Designing a nanobody against a bacterial desulfoferrodoxin domain protein

The target is a bacterial protein containing a desulfoferrodoxin ferrous iron-binding domain. Its binding site combines a face of beta strands with the neighboring loops, and the binder is a nanobody, a single antibody domain whose variable loops are called CDR1, CDR2 and CDR3. All structures and binding outcomes here are computer predictions, not measurements.

Target sequence: MKRRGFLQTGLVAAGAALALPVRTFGADCADMAGGLYYTVESPGRWAAKAAGHAPNVSVRSGADGAILQVVTGHEMKPFEHYIIKHVVLNDRFRFVSETMFDPTSGKAPVSEFHVGNYRGKLYVLSVCNKHDTWLKEVDLT

Starting nanobody: DVQLVESGGGLVQPGGSLRLSCAASESISSVKFIAWYRQGPGEQRELVAVILKSGSTDYADSVKGRFTISRDNAKNMVYLLMSNLRPEDTAVYYCNRNLSGPWGQGTQVTVSS

Residues are numbered sequentially along each chain, without an antibody numbering scheme. The target's strands expose hydrophobic Val71 and Val110 among polar residues such as Asn56, Gln69 and Arg60, while its loops present Gly73 and Ala108. Each variant is compared with the baseline, the best design up to that point. Mutations are always in the nanobody.

The first mutation is L52I, in CDR2, where leucine rests against the target's Gly73 and Ala108. It is predicted to be helpful and becomes part of the baseline. Isoleucine keeps those contacts and adds the target's His74 and Pro109, while the binder's Ser54 meets the target's Glu75. Moving the side chain's branch closer to the backbone probably improves the fit between the two loops.

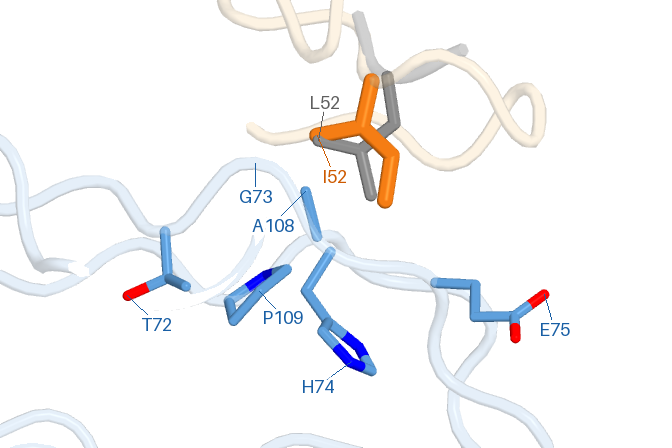
L52I beside target Gly73, His74, Ala108 and Pro109, with the old side chain gray, the new one orange and the target's residues blue. These views use one predicted model apiece and draw its polar contacts as dashes; only those that persist from model to model count as bonds in the text.

I52M then replaces this isoleucine, which touches the target's Gly73, His74, Ala108 and Pro109, with an unbranched chain. The variant is expected to be a much weaker binder, so isoleucine stays. Methionine reaches the same residues, and the contacts do not explain the drop.

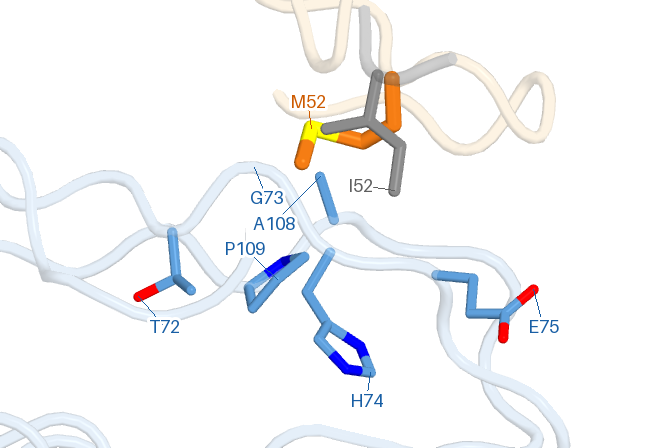
I52M among target Gly73, His74, Ala108 and Pro109.

In CDR1, Phe33 lies against the target's Asn56, Val71 and Gly73. The mutation F33N is predicted to be very harmful and is dropped. The complex can no longer be modelled reliably. A plausible reason is that a polar amide makes a poor cover for the hydrophobic surface of Val71.

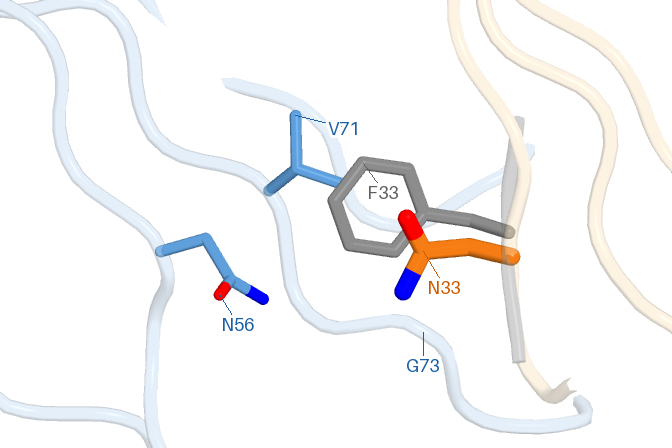
F33N with target Asn56, Val71 and Gly73.

I52V shortens the binder's Ile52 by a carbon where it sits between the target's Gly73 and Ala108 loops. This ranks about level with the baseline, which is retained. Valine only grazes the surrounding residues, so close packing here seems dispensable in this design.

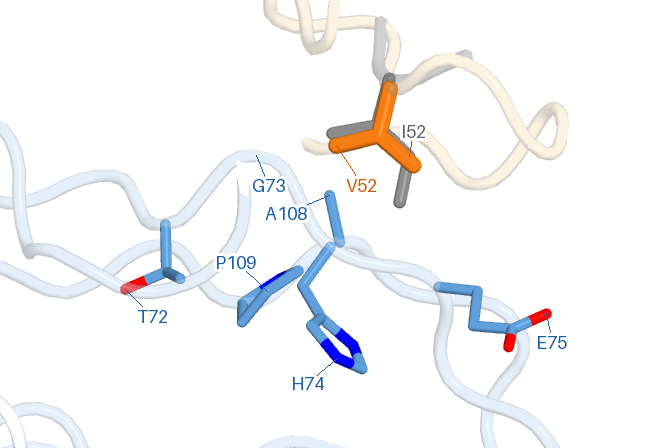
I52V near target Thr72, Gly73, His74, Ala108 and Pro109.

Lys32 of CDR1 leans on the target's Ala51, Gly52 and Gly73. K32N is predicted to be harmless but brings no gain, and lysine remains. Asparagine still touches Gly73 and forms a hydrogen bond to the backbone of Ala51, which may compensate for the lost packing.

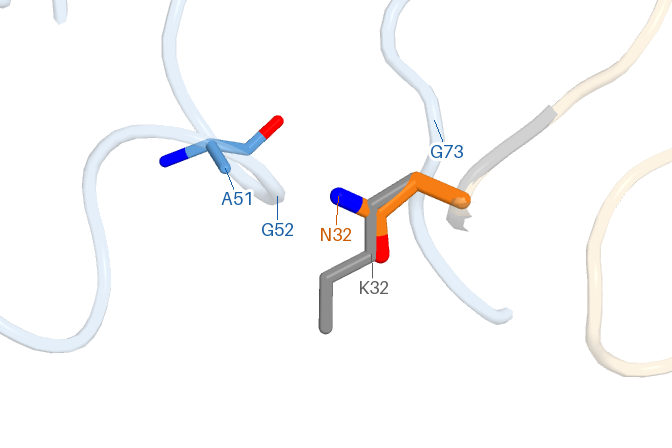
K32N next to target Ala51, Gly52 and Gly73.

S54H enlarges a CDR2 serine that touches the target's Glu75. It is expected neither to help nor to hurt, and the baseline stands. Histidine also rests on Glu75, apparently gaining little from its ring, while the binder's framework residue Leu47 loses its hold on the target's Gln69.

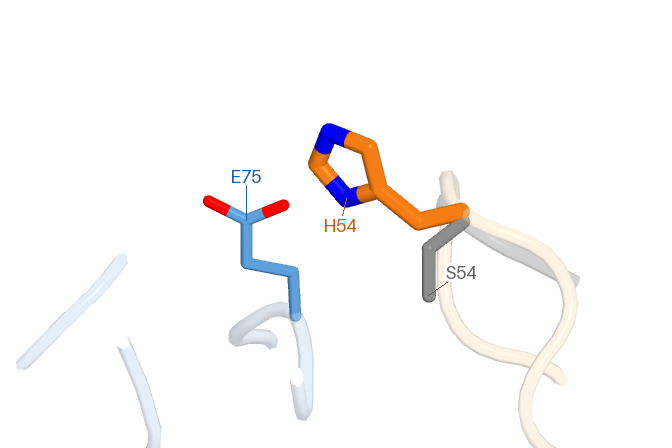
S54H alongside target Glu75.

The next variant combines K32Y with V50I. The binder's Lys32 contacts the target's Ala51, Gly52 and Gly73, and Val50 of CDR2 sits on the target's Val71 and Val110. Together the mutations are predicted to diminish binding sharply, and neither is kept. Both new side chains retain the old partners, though the binder's Leu47 stops packing against Gln69. That also happens in variants that rank level, so it is an unlikely explanation. Added bulk may be the trouble, but either position could be responsible.

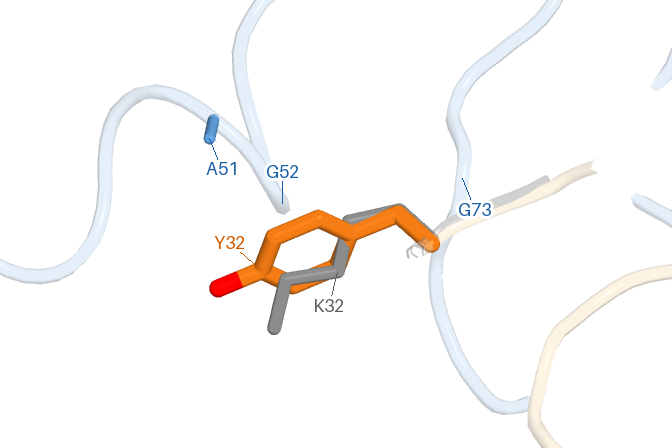
K32Y with target Ala51, Gly52 and Gly73.

V50E and L99Q make two hydrophobic positions polar. The binder's Val50 covers the target's Val71 and Val110, while Leu99, in CDR3, lies across the target's Asn56, Val57, Ser58 and Val71. This variant ranks far lower and is discarded, with no dependable binding pose emerging. Burying a carboxylate and an amide against valines would cost both groups their hydrogen bonds to water. That is a likely cause, although the two effects cannot be separated.

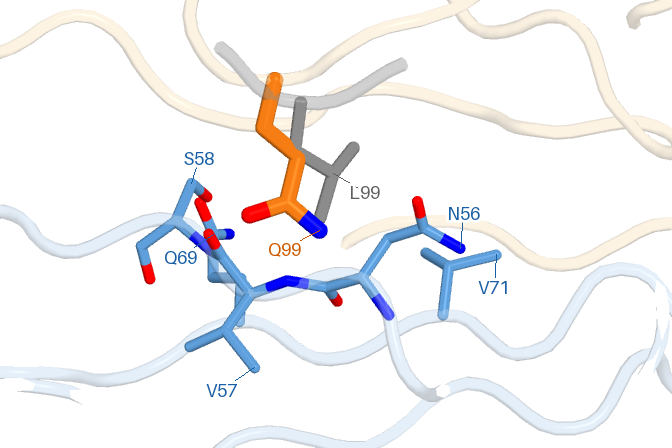
L99Q overlaid on the baseline pose, with target Asn56, Val57, Ser58, Gln69 and Val71.

Another pair, F33V and D58N, alters the binder's Phe33, on the target's Asn56, Val71 and Gly73, and Asp58 of CDR2, on the target's Val110. The variant is expected to be a stronger binder, and both mutations enter the baseline. Val33 touches only Val71. Asn58 keeps Val110, reaches Lys107 and hydrogen bonds to the backbone of Ala108, while the binder's Tyr37 gains a hydrogen bond to the target's Ser58.

Neither mutation can take the credit alone. Asparagine can donate a hydrogen bond to a backbone carbonyl, which charged aspartate cannot. The contrast with F33N also suggests that position 33 depends more on being hydrophobic than on being large.

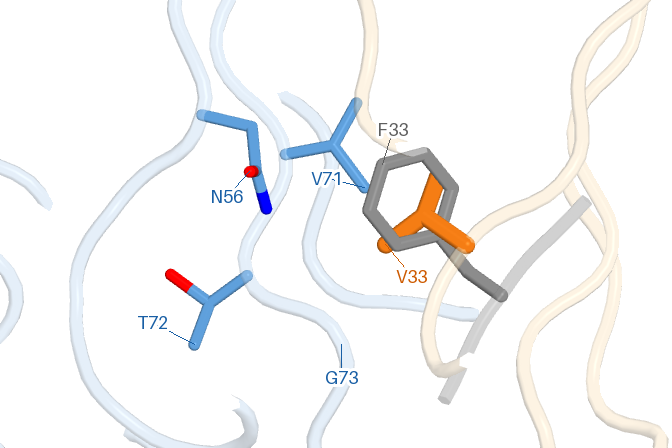
F33V beside target Asn56, Val71, Thr72 and Gly73.

T57K and L99T are tried together. The binder's Thr57, in CDR2, pairs backbone to backbone with the target's Ala108, and Leu99 spans the target's Asn56, Val57, Ser58 and Val71. The combination is expected to hurt considerably and is set aside. Lys57 preserves the backbone pairing. Thr99 hydrogen bonds to the backbone of Val57 but no longer reaches Val71, which the binder's Val33 also leaves. Uncovering Val71 may well be the cost, though the lysine could contribute.

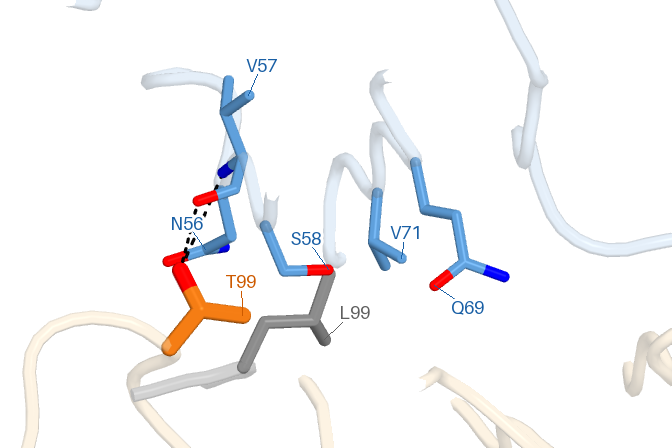
L99T with target Asn56, Val57, Ser58, Gln69 and Val71.

I52M now returns in a baseline carrying Val33 and Asn58, where isoleucine touches the target's Gly73, His74 and Ala108. This time it is predicted to boost binding, and it is carried forward. Methionine keeps those contacts and extends to the target's Glu75. In the binder's framework, Glu46 forms a salt bridge with the target's Arg60, and Leu47 regains its backbone hydrogen bond to Gln69 and packs against Val71. The binder's Lys32, meanwhile, comes away from the target.

The same mutation has thus had opposite predicted effects in two backgrounds. Perhaps the smaller residue at position 33 leaves room for methionine to settle, but the change at position 58 may matter too.

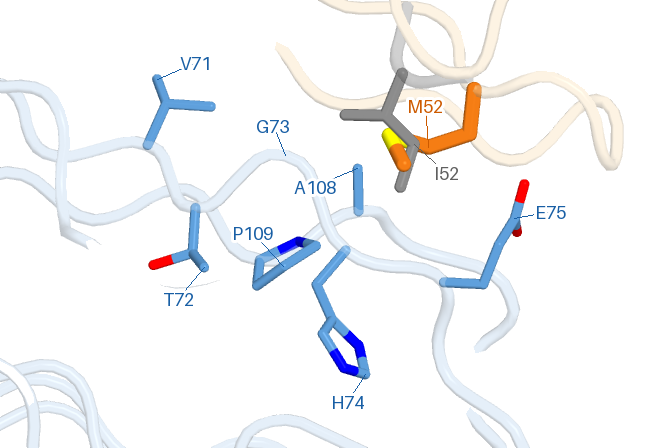
I52M with target Gly73, His74, Glu75 and Ala108.

L99M changes the CDR3 leucine, which now contacts the target's Asn56 and Val71. Predicted binding diminishes greatly, so leucine stays. Methionine touches the same residues, yet over in CDR2, Lys53 and Ser54 lose their hydrogen bonds to the target's Glu75. Leucine's branched shape may help seat the whole nanobody in a way that hydrophobicity alone does not.

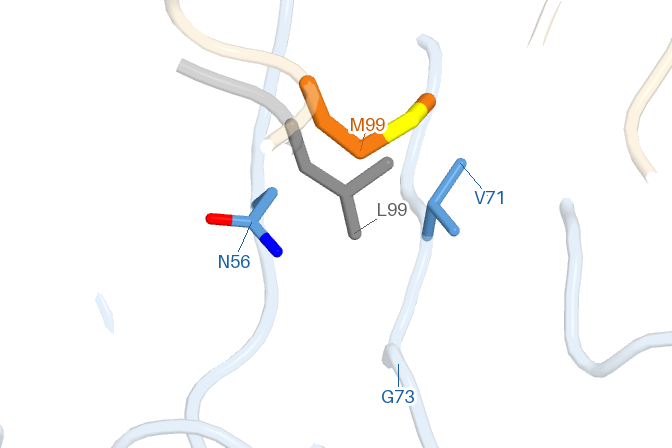
L99M near target Asn56, Val71 and Gly73.

T57I alters the binder residue whose backbone bonds to the target's Ala108. The mutation is predicted to be harmless, with no advantage, and is not adopted. The bond survives, and the binder's Ser56 now packs against Ala108. Because the pairing uses main-chain atoms, threonine's hydroxyl is probably unnecessary.

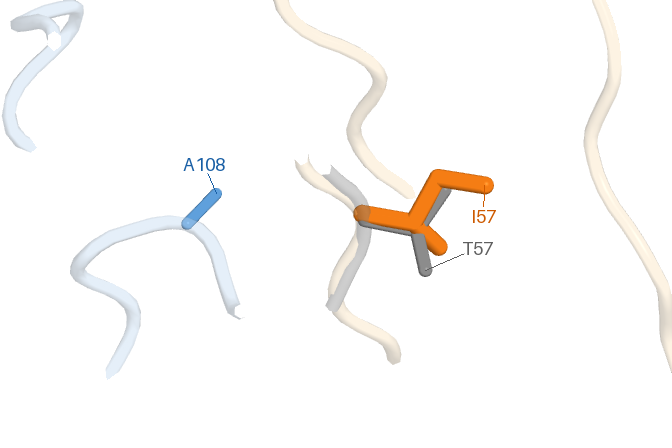
T57I beside target Ala108.

M52H puts a polar ring in place of the binder's methionine, which lies along the target's Gly73, His74, Glu75 and Ala108. The variant ranks much lower, and methionine remains. Histidine touches His74 and Glu75 and hydrogen bonds to the latter's backbone, but gives up Gly73 and Ala108. The binder also loses Val50's contact with Val110 and the backbone bonds from Lys53 and Ser54 to Glu75. The ring seems unable to bridge the two target loops as the aliphatic chains do.

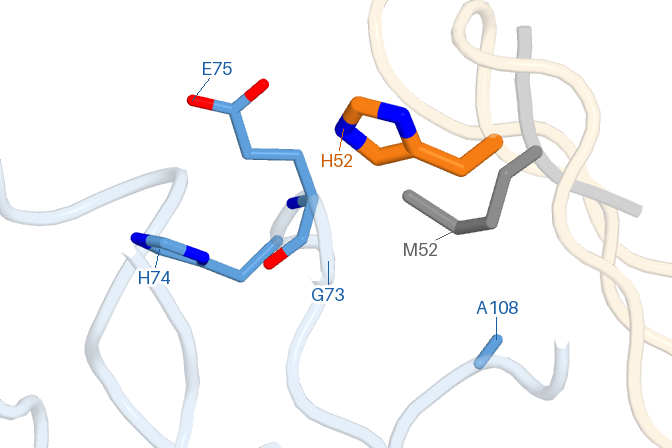
M52H among target Gly73, His74, Glu75 and Ala108.

M52L restores the original leucine at that same position between the target's Gly73 and Ala108 loops. Little change in binding is expected, and the baseline keeps methionine. Leucine touches only Glu75 and Ala108, but it still reaches both loops, which may be enough.

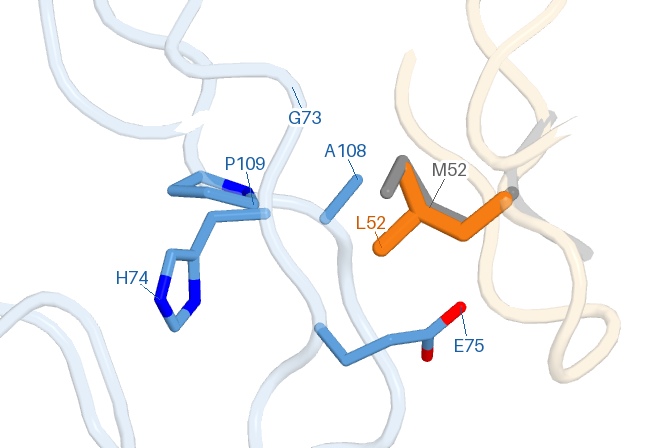
M52L with target Gly73, His74, Glu75, Ala108 and Pro109.

T57Y is paired with L99N, changing the binder's Thr57, backbone-bonded to the target's Ala108, and Leu99, resting on the target's Asn56 and Val71. The result is expected to be a weaker binder and is not kept. Tyr57 adds a backbone bond to the target's Gly106, and Asn99 hydrogen bonds to Asn56 and Ser58. However, position 99 loses Val71, and the binder's Met52, Lys53 and Ser54 lose interactions with Glu75. The new hydrogen bonds apparently fail to repay these losses, though neither mutation is tested alone.

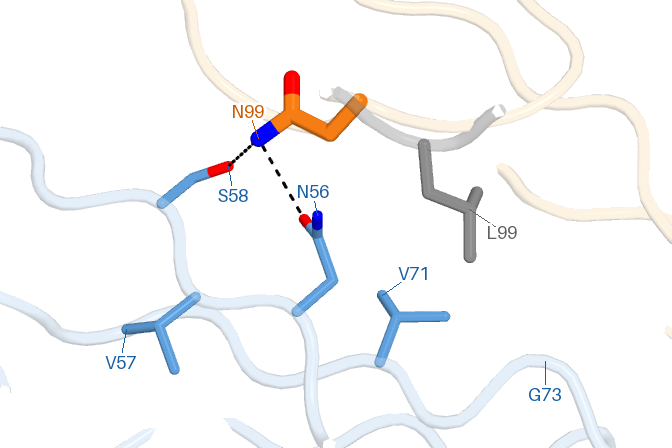
L99N with target Asn56, Val57, Ser58, Val71 and Gly73.

The best design overall differs from the start by F33V, L52M and D58N. It ranks far higher than the starting nanobody, and its interface is modelled with confidence.

Final nanobody: DVQLVESGGGLVQPGGSLRLSCAASESISSVKVIAWYRQGPGEQRELVAVIMKSGSTNYADSVKGRFTISRDNAKNMVYLLMSNLRPEDTAVYYCNRNLSGPWGQGTQVTVSS

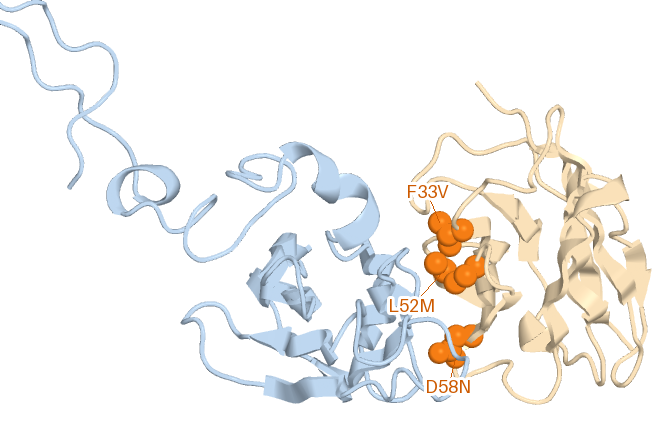
The final complex, with the target pale blue, the binder pale orange and the side chains that differ from the start shown as orange spheres.

Against this target, the predictions favor a hydrophobic cover over Val71 and Val110, supplied by the binder's Leu47, Val50 and Leu99. Leucine is the preferred residue at 99, where even methionine ranks far lower, and valine is the safest choice at 50, although it is only ever changed alongside another residue. Position 33 favors a hydrophobic side chain, with valine doing well together with Asn58. Position 52 favors an aliphatic chain between the target's loops, methionine or leucine in the final background.

Around this center, the favored design makes hydrogen bonds from binder positions 53 and 54 to Glu75, from 57 and 58 to the backbone of Ala108 and from 47 to Gln69, with a salt bridge from Glu46 to Arg60. Positions 32, 54 and 57 each tolerate a substitution without predicted gain. The predictions argue against polar or charged groups over the target's valines, histidine at 52, added bulk at 32 and 50 together, and trading hydrophobic packing for extra hydrogen bonds.